Q: The target is a nickel transport protein from Alphaproteobacteria: MTIRLTAVAVALLAAGAAHAHEPRKGPNGGTLVDAGAHHVELVASGTDVKVFVSDASDAPVAPDGFKGTAVVLVGGKPTRVTLAPAGGFLSGTLAAPTEGPVKGAVQLTGPDGKTSQAKFD

The starting binder is an antibody Fv: VH: QVQLQQSGPRLVRPSQTLSLTCAISGDSISNNKAYWNWIRQSPSRGLEWLGYTYYLSRWENDYAVSVKSRITVNPDTSRNQFTLQLNSVTPEDTALYYCARYDYPRGFDYWGQGTLVTVSS VL: QSALTQPASVSGSPGQSITISCTGTSSDVGRMYGASWYQQHPDKAPKVLLYYVSKRASGVSSRFSGSKSGNTASLTISGLQAEDQADYHCSSRRYLPPHVFGGGTKLTVL

Predicted starting complex, target first:
């Protein structure tokens, strides 16, 4: 049986030059993760979900022209939130407030039509 | 175009409350892409950011630590304006006061004309 | 307190280039948003020139450029003109939104 996982492991070793794989603290108090050509920071406080976008050099990217969805764990349940541009971030509203660190995922589609995903473990 | 027009008293006695008003034309105070700020300028301190009000799903405020115990910035949607209230003033609050719109992340792009406030007994 | 350090004054002759520095900390200028720059003529409100270190605001001449190294941001004005005589302010953001400003730099055009 050919192990594609072995070939994938070799490709992951190329990604082992991997300066950008470790999550880091974002400028807005959340976790900043890689999402293709962008970095994405998820911040949730109370019922507000804010998603900040930056480019590969960490320059802030205007949210205009982006759309997306977040799935956020609230009390252990996945809760889906539609994201829309606001004052320097994409905004969504939860039905109930969040407490503690936020886990979930964000899917963004940029003005160029390209979709990227970010996971917040 | 966006214009910010300031009004309020030029002279305030120590221990009293400084109140200034900033009227907005060409934009809405409820514009969720803009932050509405007060900034002051003096020879000894230069430019000093004081605080903002911002509308998302509710009004959010943030204030500089140096004045946080004495400052309130209040929106007035019916008049499309916002106010600065600074309590318990001293001569060290003498400054040229500006209101300004912040267009995240592009900066303070529109400023009021300035109001020179003297705090003196 | 003064959060960002700028020289009090700089001078240059028409046609020359000048550079104004703005030194902060790893908590502001050294962060990914860096610094912004404002020009202020006498008796006028400040006007934004640059944001995020080097991006020019709408309508700002390409003679204005910016850079950052570590915790120090720099504004460079090339092809200096008489109307560039003004005060220049840098600003930055901390981790949470409050803005901080430098003390300002007076540019004299000789």
């Amino acid at each position: 049986m050919t192990i594609r996982l072995t070939a994938v492991a070799v490709a992951l070793l190329a990604a082992g030059a991997a300066h950008a794989h470790e999550p880091r603290k974002g400028p807005n108090g959340g976790t900043l993760v890689d999402a293709g050509a962008h970095h994405v920071e998820l911040v949730a406080s109370g019922t507000d979900v804010k998603v900040f976008v930056s480019d590969a050099s960490d320059a802030p990217v205007a949210p205009d022209g982006f759309k997306g969805t977040a799935v956020v764990l609230v009390g252990g349940k996945p809760t889906r939130v539609t994201l829309a541009p606001a004052g320097g971030f994409l905004s969504g509203t939860l039905a109930a407030p969040t407490e503690g660190p936020v886990k979930g995922a964000v899917q963004l589609t940029g003005p160029d039509g390209k979709t990227s995903q970010a996971k917040f473990d | 175009q966006v214009q910010l027009q300031q009004s309020g008293p030029r002279l305030v006695r120590p221990s009293q409350t400084l109140s200034l008003t900033c009227a907005i034309s060409g934009d809405s105070i409820s514009n969720n892409k803009a932050y509405w700020n007060w900034i002051r300028q003096s020879p000894s301190r230069g430019l000093e950011w004081l605080g903002y009000t911002y509308y998302l799903s509710r009004w959010e405020n943030d204030y500089a630590v140096s004045v946080k115990s004495r400052i309130t910035v209040n929106p007035d949607t019916s008049r499309n304006q916002f106010t600065l209230q600074l309590n318990s003033v001293t001569p060290e609050d003498t400054a040229l006061y500006y209101c300004a719109r912040y267009d995240y992340p592009r900066g303070f792009d529109y400023w009021g004309q300035g109001t020179l406030v003297t705090v003196s007994s | 307190q003064s959060a960002l350090t700028q020289p009090a004054s700089v001078s240059g002759s028409p046609g020359q280039s000048i550079t104004i520095s703005c030194t902060g900390t790893s908590s502001d200028v050294g962060r990914m948003y860096g610094a912004s720059w404002y020009q202020q003529h006498p008796d006028k409100a400040p006007k934004v020139l640059l944001y995020y270190v080097s991006k020019r605001a709408s309508g700002v001449s390409s003679r204005f450029s910016g850079s950052k190294s570590g915790n120090t941001a720099s504004l460079t004005i090339s092809g200096l003109q008489a109307e560039d005589q003004a005060d220049y302010h840098c600003s930055s953001r901390r981790y949470l939104p409050p803005h901080v400003f430098g003390g300002g730099t007076k540019l004299t055009v000789l």

Where do they meet?

A: Mostly on the target's loops. VH covers target Ala86 to Phe89 and forms salt bridges with target Asp64 and Lys50. VL lies against target Pro27, Asn28 and Ser57 to Pro60. Numbering is sequential along each chain. Structures and effects alike come from computation, with no assay behind them.

Q: What happens with glutamine in place of VH Asn32 and asparagine in place of VH Tyr104?

A: VH Asn32 rests on target Ala86 and shares a backbone hydrogen bond with target Gly87, while VH Tyr104 covers target Gly88. The predicted effect is negative, and the variant has no reliable placement. Losing the ring may cost packing, but either mutation could be responsible.

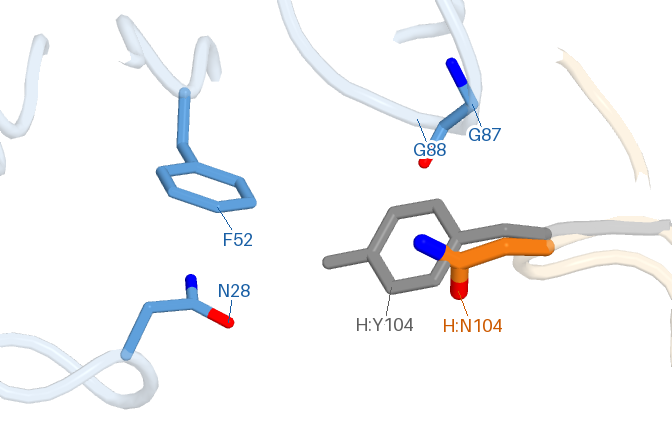
Asparagine (orange) in place of VH Tyr104 (gray), overlaid on the earlier pose, with target Gly87 and Gly88 (blue). Only one of the repeated predictions is pictured each time, with dashes for its possible hydrogen bonds; a bond that most other predictions lack is treated as absent in the text.

Q: And glutamine in place of VH Tyr35, with asparagine in place of VH Ser57?

A: VH Tyr35 lies against target Gly87 and hydrogen-bonds to its backbone; VH Ser57 grazes target Asp48. This is a poorer predicted binder, with an uncertain pose. Glycine leaves backbone exposed for a ring to cover, so the tyrosine may be the greater loss.

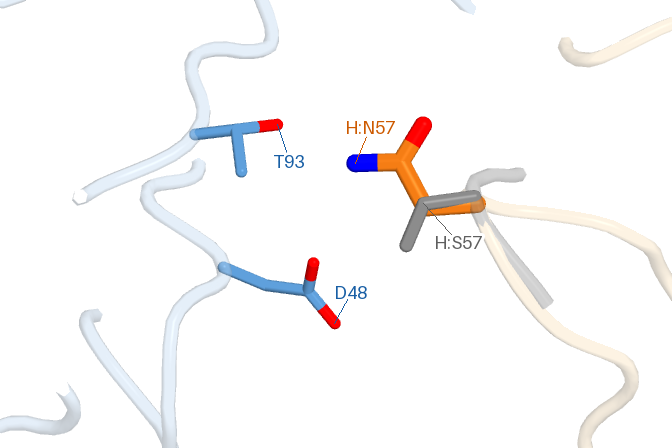
Asparagine in place of VH Ser57, overlaid on the earlier pose, with target Asp48 and Thr93.

Q: What about glycine in place of VL Met32?

A: The methionine contacts target Pro27, Leu32 and Asp58. The predicted effect is positive, making this the best design so far. The pose shifts, with the glycine brushing target Ala59 and Pro60 and VH Tyr104 reaching target Pro63. VH Pro105 leaves target Pro60, VL Tyr33 leaves target Pro27, and VL Arg31 loses its hydrogen bond to target Gly26. Removing bulk probably lets the Fv settle into a better fit.

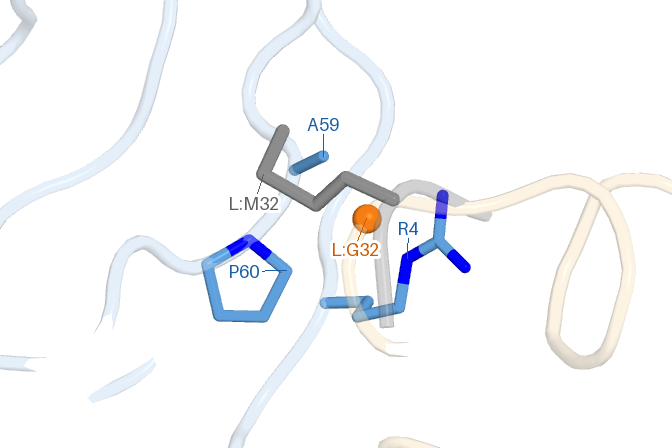
Glycine in place of VL Met32, with the old binder overlaid on the new pose beside target Ala59 and Pro60.

Q: And leucine in place of that VL Gly32?

A: The glycine only skims target Ala59 and Pro60. Leucine gives a far poorer predicted binder that cannot be placed with confidence. Since methionine also trails glycine, there seems to be little room here.

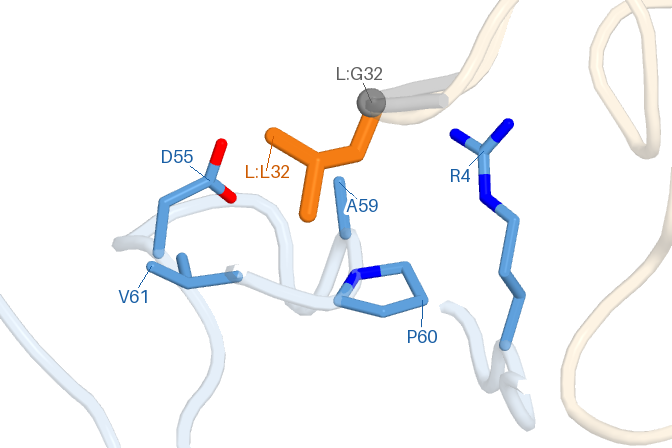
Leucine in place of VL Gly32, overlaid on the earlier pose, with target Asp55, Ala59 and Pro60.

Q: How about serine in place of VH Tyr54 and aspartate in place of VL Ser26?

A: VH Tyr54 sits against target Gly87 and Phe89, hydrogen-bonding to the glycine's backbone. VL Ser26 has no stable contact. The predicted effect is strongly negative, and no dependable pose emerges. The missing ring is the likelier cause, though it is not tested alone.

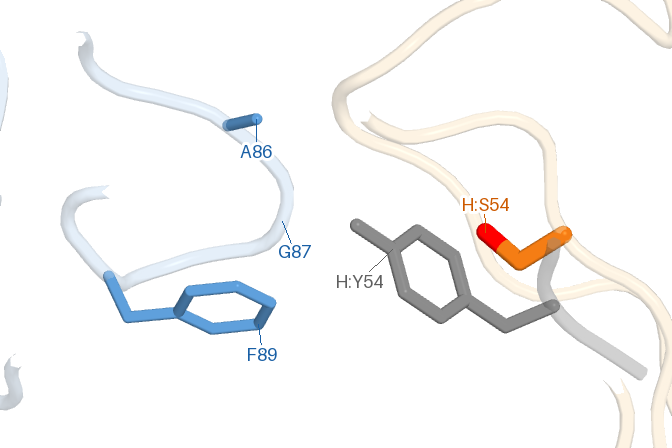
Serine in place of VH Tyr54, with target Ala86, Gly87 and Phe89.

Q: What does isoleucine in place of VL Arg93 do?

A: The arginine hydrogen-bonds to target Asn28 in the starting design but has no lasting contact in the best design so far. The predicted effect is about neutral. Isoleucine finds no partner either, which probably explains the tie, and it is not kept.

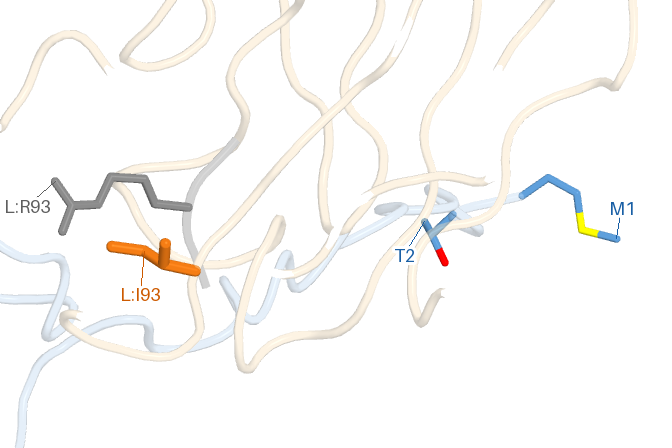
Isoleucine in place of VL Arg93, with target Met1 and Thr2.

Q: And tyrosine in place of VL Arg94?

A: This arginine also lacks a consistent contact at this stage. The variant is a poorer predicted binder. The tyrosine just grazes target Pro27, and the contacts do not explain the decline.

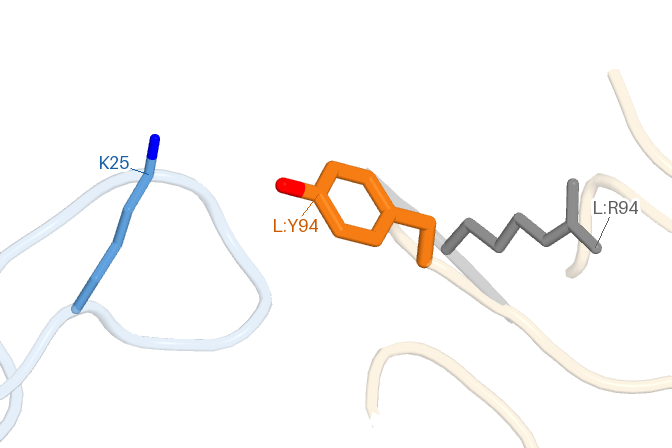
Tyrosine in place of VL Arg94, with the old binder overlaid on the new pose beside target Lys25.

Q: What about phenylalanine in place of VH Tyr104?

A: The tyrosine lies against target Pro63, Gly87 and Gly88. Phenylalanine makes a better predicted binder and is carried forward. Its ring meets target Pro60, Ala62, Pro63 and Gly88. That patch is largely nonpolar, so it plausibly suits a ring with no hydroxyl to bury.

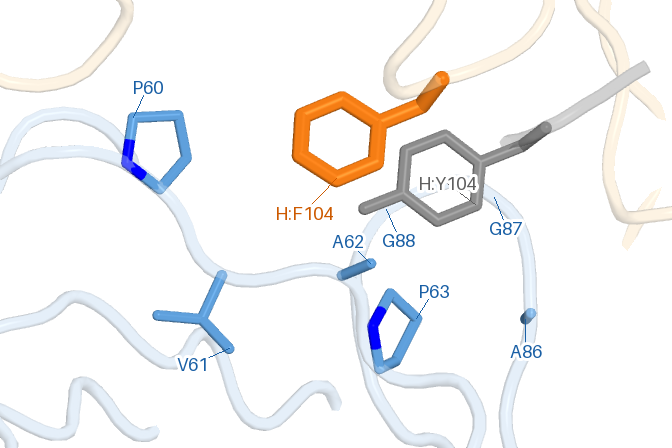
Phenylalanine in place of VH Tyr104, with target Pro60 to Pro63 and Ala86 to Gly88.

Q: And asparagine in place of VH Tyr35, with arginine in place of VL Gly32?

A: VH Tyr35 still covers and hydrogen-bonds to target Gly87, and VL Gly32 lightly touches target Asp58 to Pro60. The predicted effect is strongly negative, leaving the pose unresolved. Both mutations may hurt, one by removing a ring and the other by crowding a tight spot.

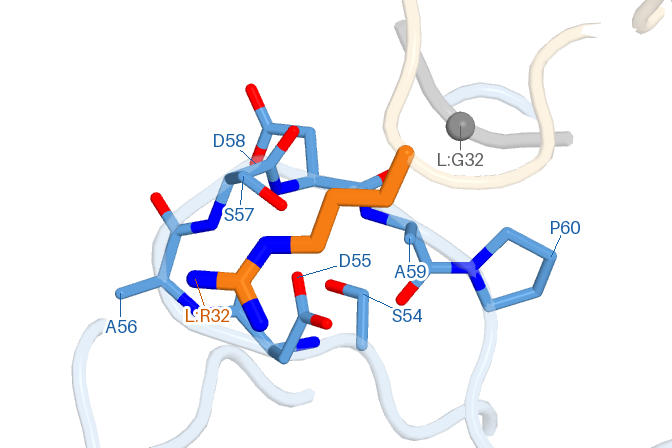
Arginine in place of VL Gly32, overlaid on the earlier pose, with target Ser54 to Pro60.

Q: What comes of tyrosine in place of VH Asp103 and glycine in place of VL Tyr95?

A: VH Asp103 has no regular target partner, while VL Tyr95 leans on target Pro27 and Asn28. The predicted effect is positive, and both mutations are kept. The new VH tyrosine brushes target Asp64, and the VL glycine brushes target Pro27. Removing a negative charge near an aspartate might help, as might shedding bulk, but such faint contacts settle little.

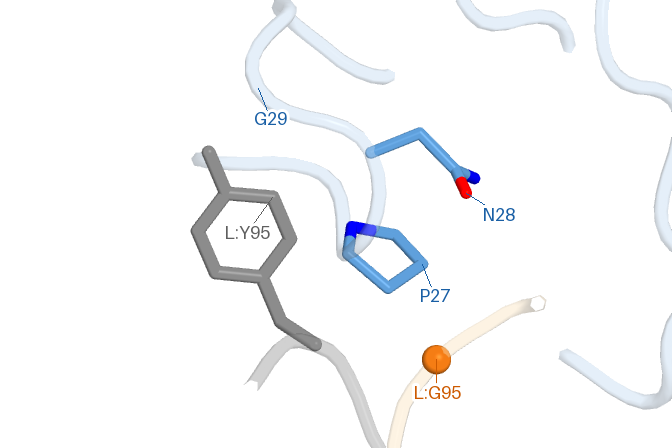
Glycine in place of VL Tyr95, with target Pro27, Asn28 and Gly29.

Q: What if tyrosine returns in place of VH Phe104?

A: The phenylalanine now spans target Pro60, Val61, Ala62, Pro63 and Gly88. The reversal is a poorer predicted binder. Tyrosine picks up target Gly87 but gives up target Val61 and Ala62, again suggesting that the hydroxyl hinders nonpolar packing.

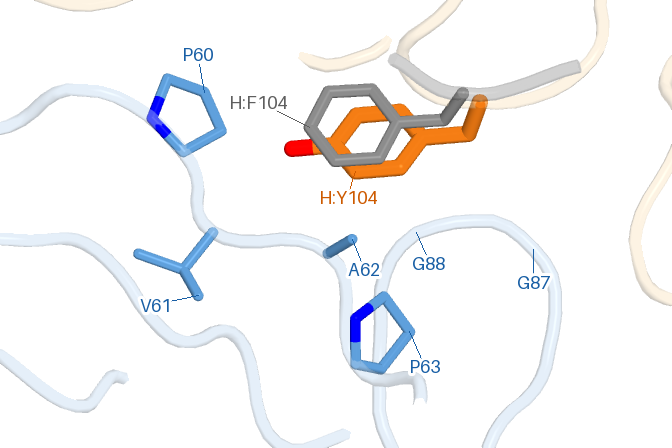
Tyrosine in place of VH Phe104, with target Pro60 to Pro63, Gly87 and Gly88.

Q: And glycine in place of VL Leu96?

A: The leucine presses against target Phe52. Here the predicted effect is strongly negative. Glycine holds no contact, and the pose shifts. The leucine probably serves as a hydrophobic anchor, and glycine may also loosen the loop.

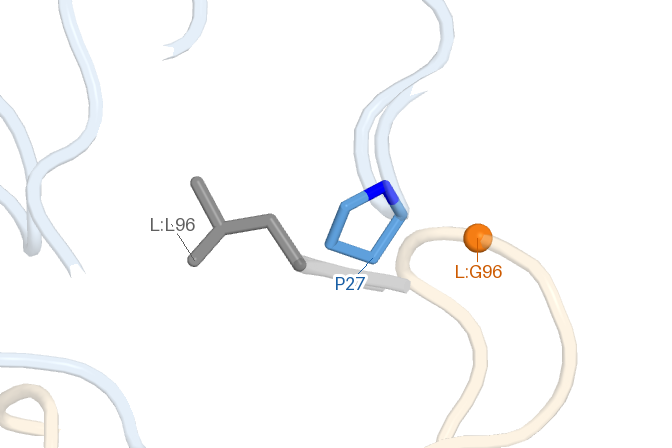
Glycine in place of VL Leu96, with the old binder overlaid on the new pose beside target Pro27.

Q: How about isoleucine in place of VH Leu56 and threonine in place of VH Ser57?

A: VH Leu56 contacts target Asp48, Phe89 and Ser91, and VH Ser57 hydrogen-bonds to target Asp48. The pair gives a far poorer predicted binder with no trustworthy pose. Both new side chains branch next to the backbone, which may strain this loop despite their similar chemistry. Their separate effects are unknown.

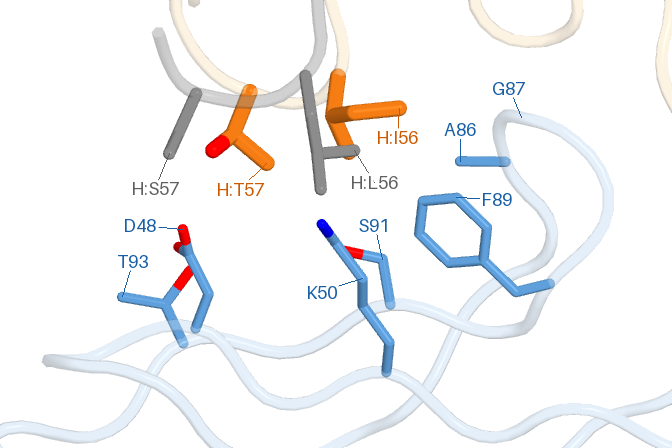
Isoleucine in place of VH Leu56 and threonine in place of VH Ser57, with target Asp48, Phe89 and Ser91.

Q: And phenylalanine in place of VH Tyr54, with isoleucine in place of VL Gly34?

A: VH Tyr54 touches target Gly87 and Phe89 and hydrogen-bonds to the former; VL Gly34 has no stable contact. This is a better predicted binder and becomes the best design so far. Phenylalanine keeps the packing without the hydrogen bond. Isoleucine reaches target Pro60 as VL Tyr33 leaves it, and VL Arg31 gains contacts with target Ser57 and Asp58, plus a hydrogen bond to the backbone of target Ala56. The ring appears sufficient at VH 54, though neither mutation can be credited alone.

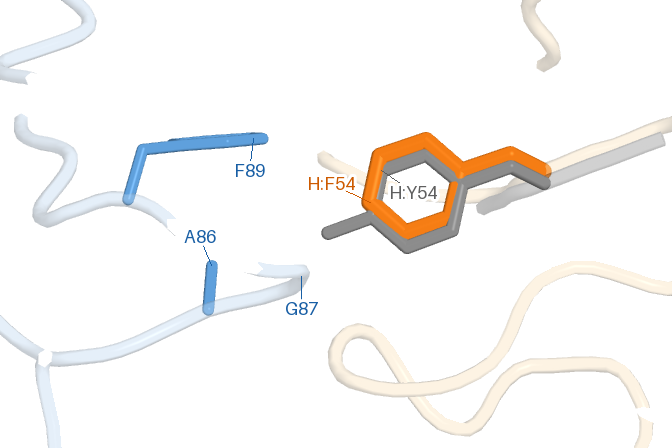
Phenylalanine in place of VH Tyr54, with target Ala86, Gly87 and Phe89.

Q: What about arginine in place of VH Leu56 and tyrosine in place of VL Arg94?

A: VH Leu56 sits among target Asp48, Phe89 and Ser91. VL Arg94 now rests on target Pro27 and forms a salt bridge with target Asp58. The predicted effect is strongly negative. The Fv adopts a different pose, in which the new arginine hydrogen-bonds to the backbone of target Ala62 and Asp64 and touches target Ala62 and Pro111. The tyrosine has no steady partner. Losing both the leucine's packing and the salt bridge probably undermines the earlier arrangement.

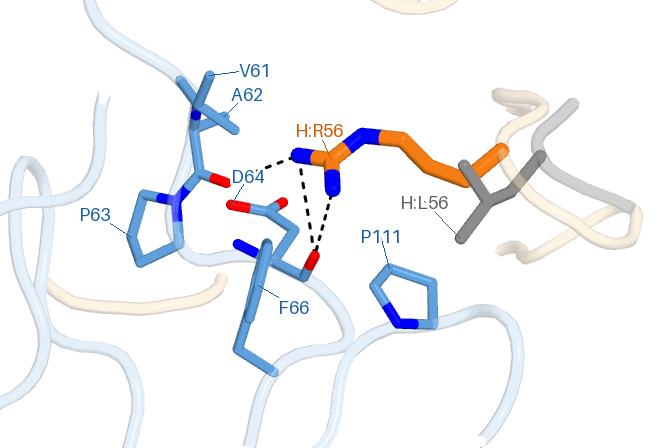
Arginine in place of VH Leu56, with the old binder overlaid on the new pose beside target Ala62, Asp64 and Pro111.

Q: And isoleucine in place of VH Phe104?

A: The ring covers target Pro60 to Pro63 and Gly88. Isoleucine yields a far poorer predicted binder whose placement is uncertain. Being hydrophobic is apparently not enough, and this patch seems to need a broad, flat side chain.

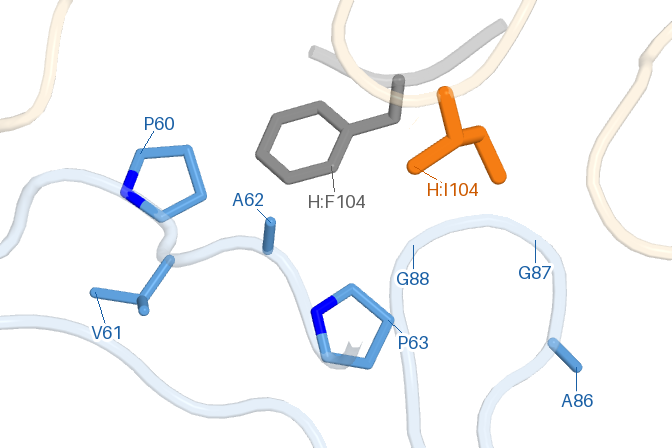
Isoleucine in place of VH Phe104, overlaid on the earlier pose, with target Pro60 to Pro63 and Gly88.

Q: What does valine in place of VL Ile34 do?

A: The isoleucine rests on target Pro60. Predicted binding is essentially unchanged, so isoleucine stays. Valine reaches the same proline, which may be why it is tolerated, although VH Phe104 loses touch with target Pro63.

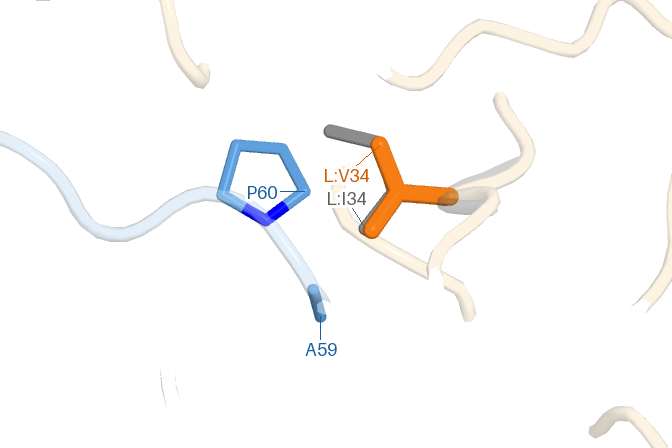
Valine in place of VL Ile34, with target Ala59 and Pro60.

Q: Which design is best overall?

A: The one carrying VH Phe54, Tyr103 and Phe104 with VL Gly32, Ile34 and Gly95. It has a confidently modelled interface and is a far better predicted binder than the start: VH: QVQLQQSGPRLVRPSQTLSLTCAISGDSISNNKAYWNWIRQSPSRGLEWLGYTFYLSRWENDYAVSVKSRITVNPDTSRNQFTLQLNSVTPEDTALYYCARYYFPRGFDYWGQGTLVTVSS VL: QSALTQPASVSGSPGQSITISCTGTSSDVGRGYIASWYQQHPDKAPKVLLYYVSKRASGVSSRFSGSKSGNTASLTISGLQAEDQADYHCSSRRGLPPHVFGGGTKLTVL

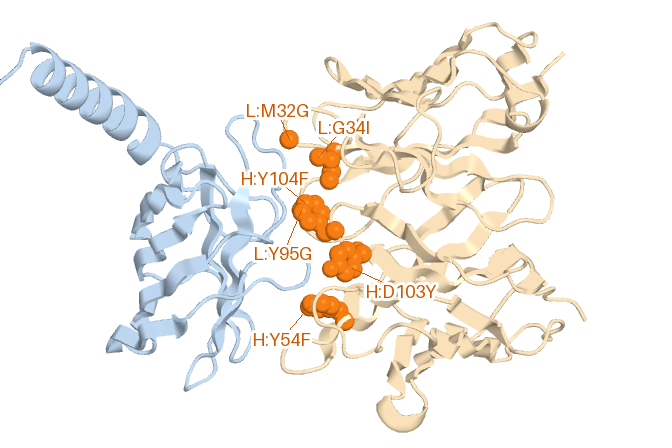
The final complex, with the target pale blue, the binder pale orange and side chains that differ from the start as orange spheres.

Q: So what does this target want from a binder?

A: The predictions favor aromatic rings against its proline- and glycine-containing loops. The clearest case is VH Phe104, over target Pro60 to Pro63 and Gly88, where tyrosine is poorer and isoleucine much poorer. Rings at VH 35 and 54 against target Gly87 also appear favored, as do VH Leu56 and Ser57 beside target Asp48, though that evidence comes from paired mutations.

On VL, they favor glycine at 32, whose backbone ends up hydrogen-bonded to target Ser57, and leucine at 96 against target Phe52. Either isoleucine or valine at VL 34 suits target Pro60. Modelled salt bridges complete the interface: VH Lys33 with target Asp64, VH Glu60 with target Lys50, and VL Arg31 and Arg94 with target Asp58.

The predictions argue against bulk at VL 32, tyrosine at VL 94, stripping the side chain from VL 96, trading the VH contact rings for small polar residues, and branching near the backbone at VH 56 and 57 together.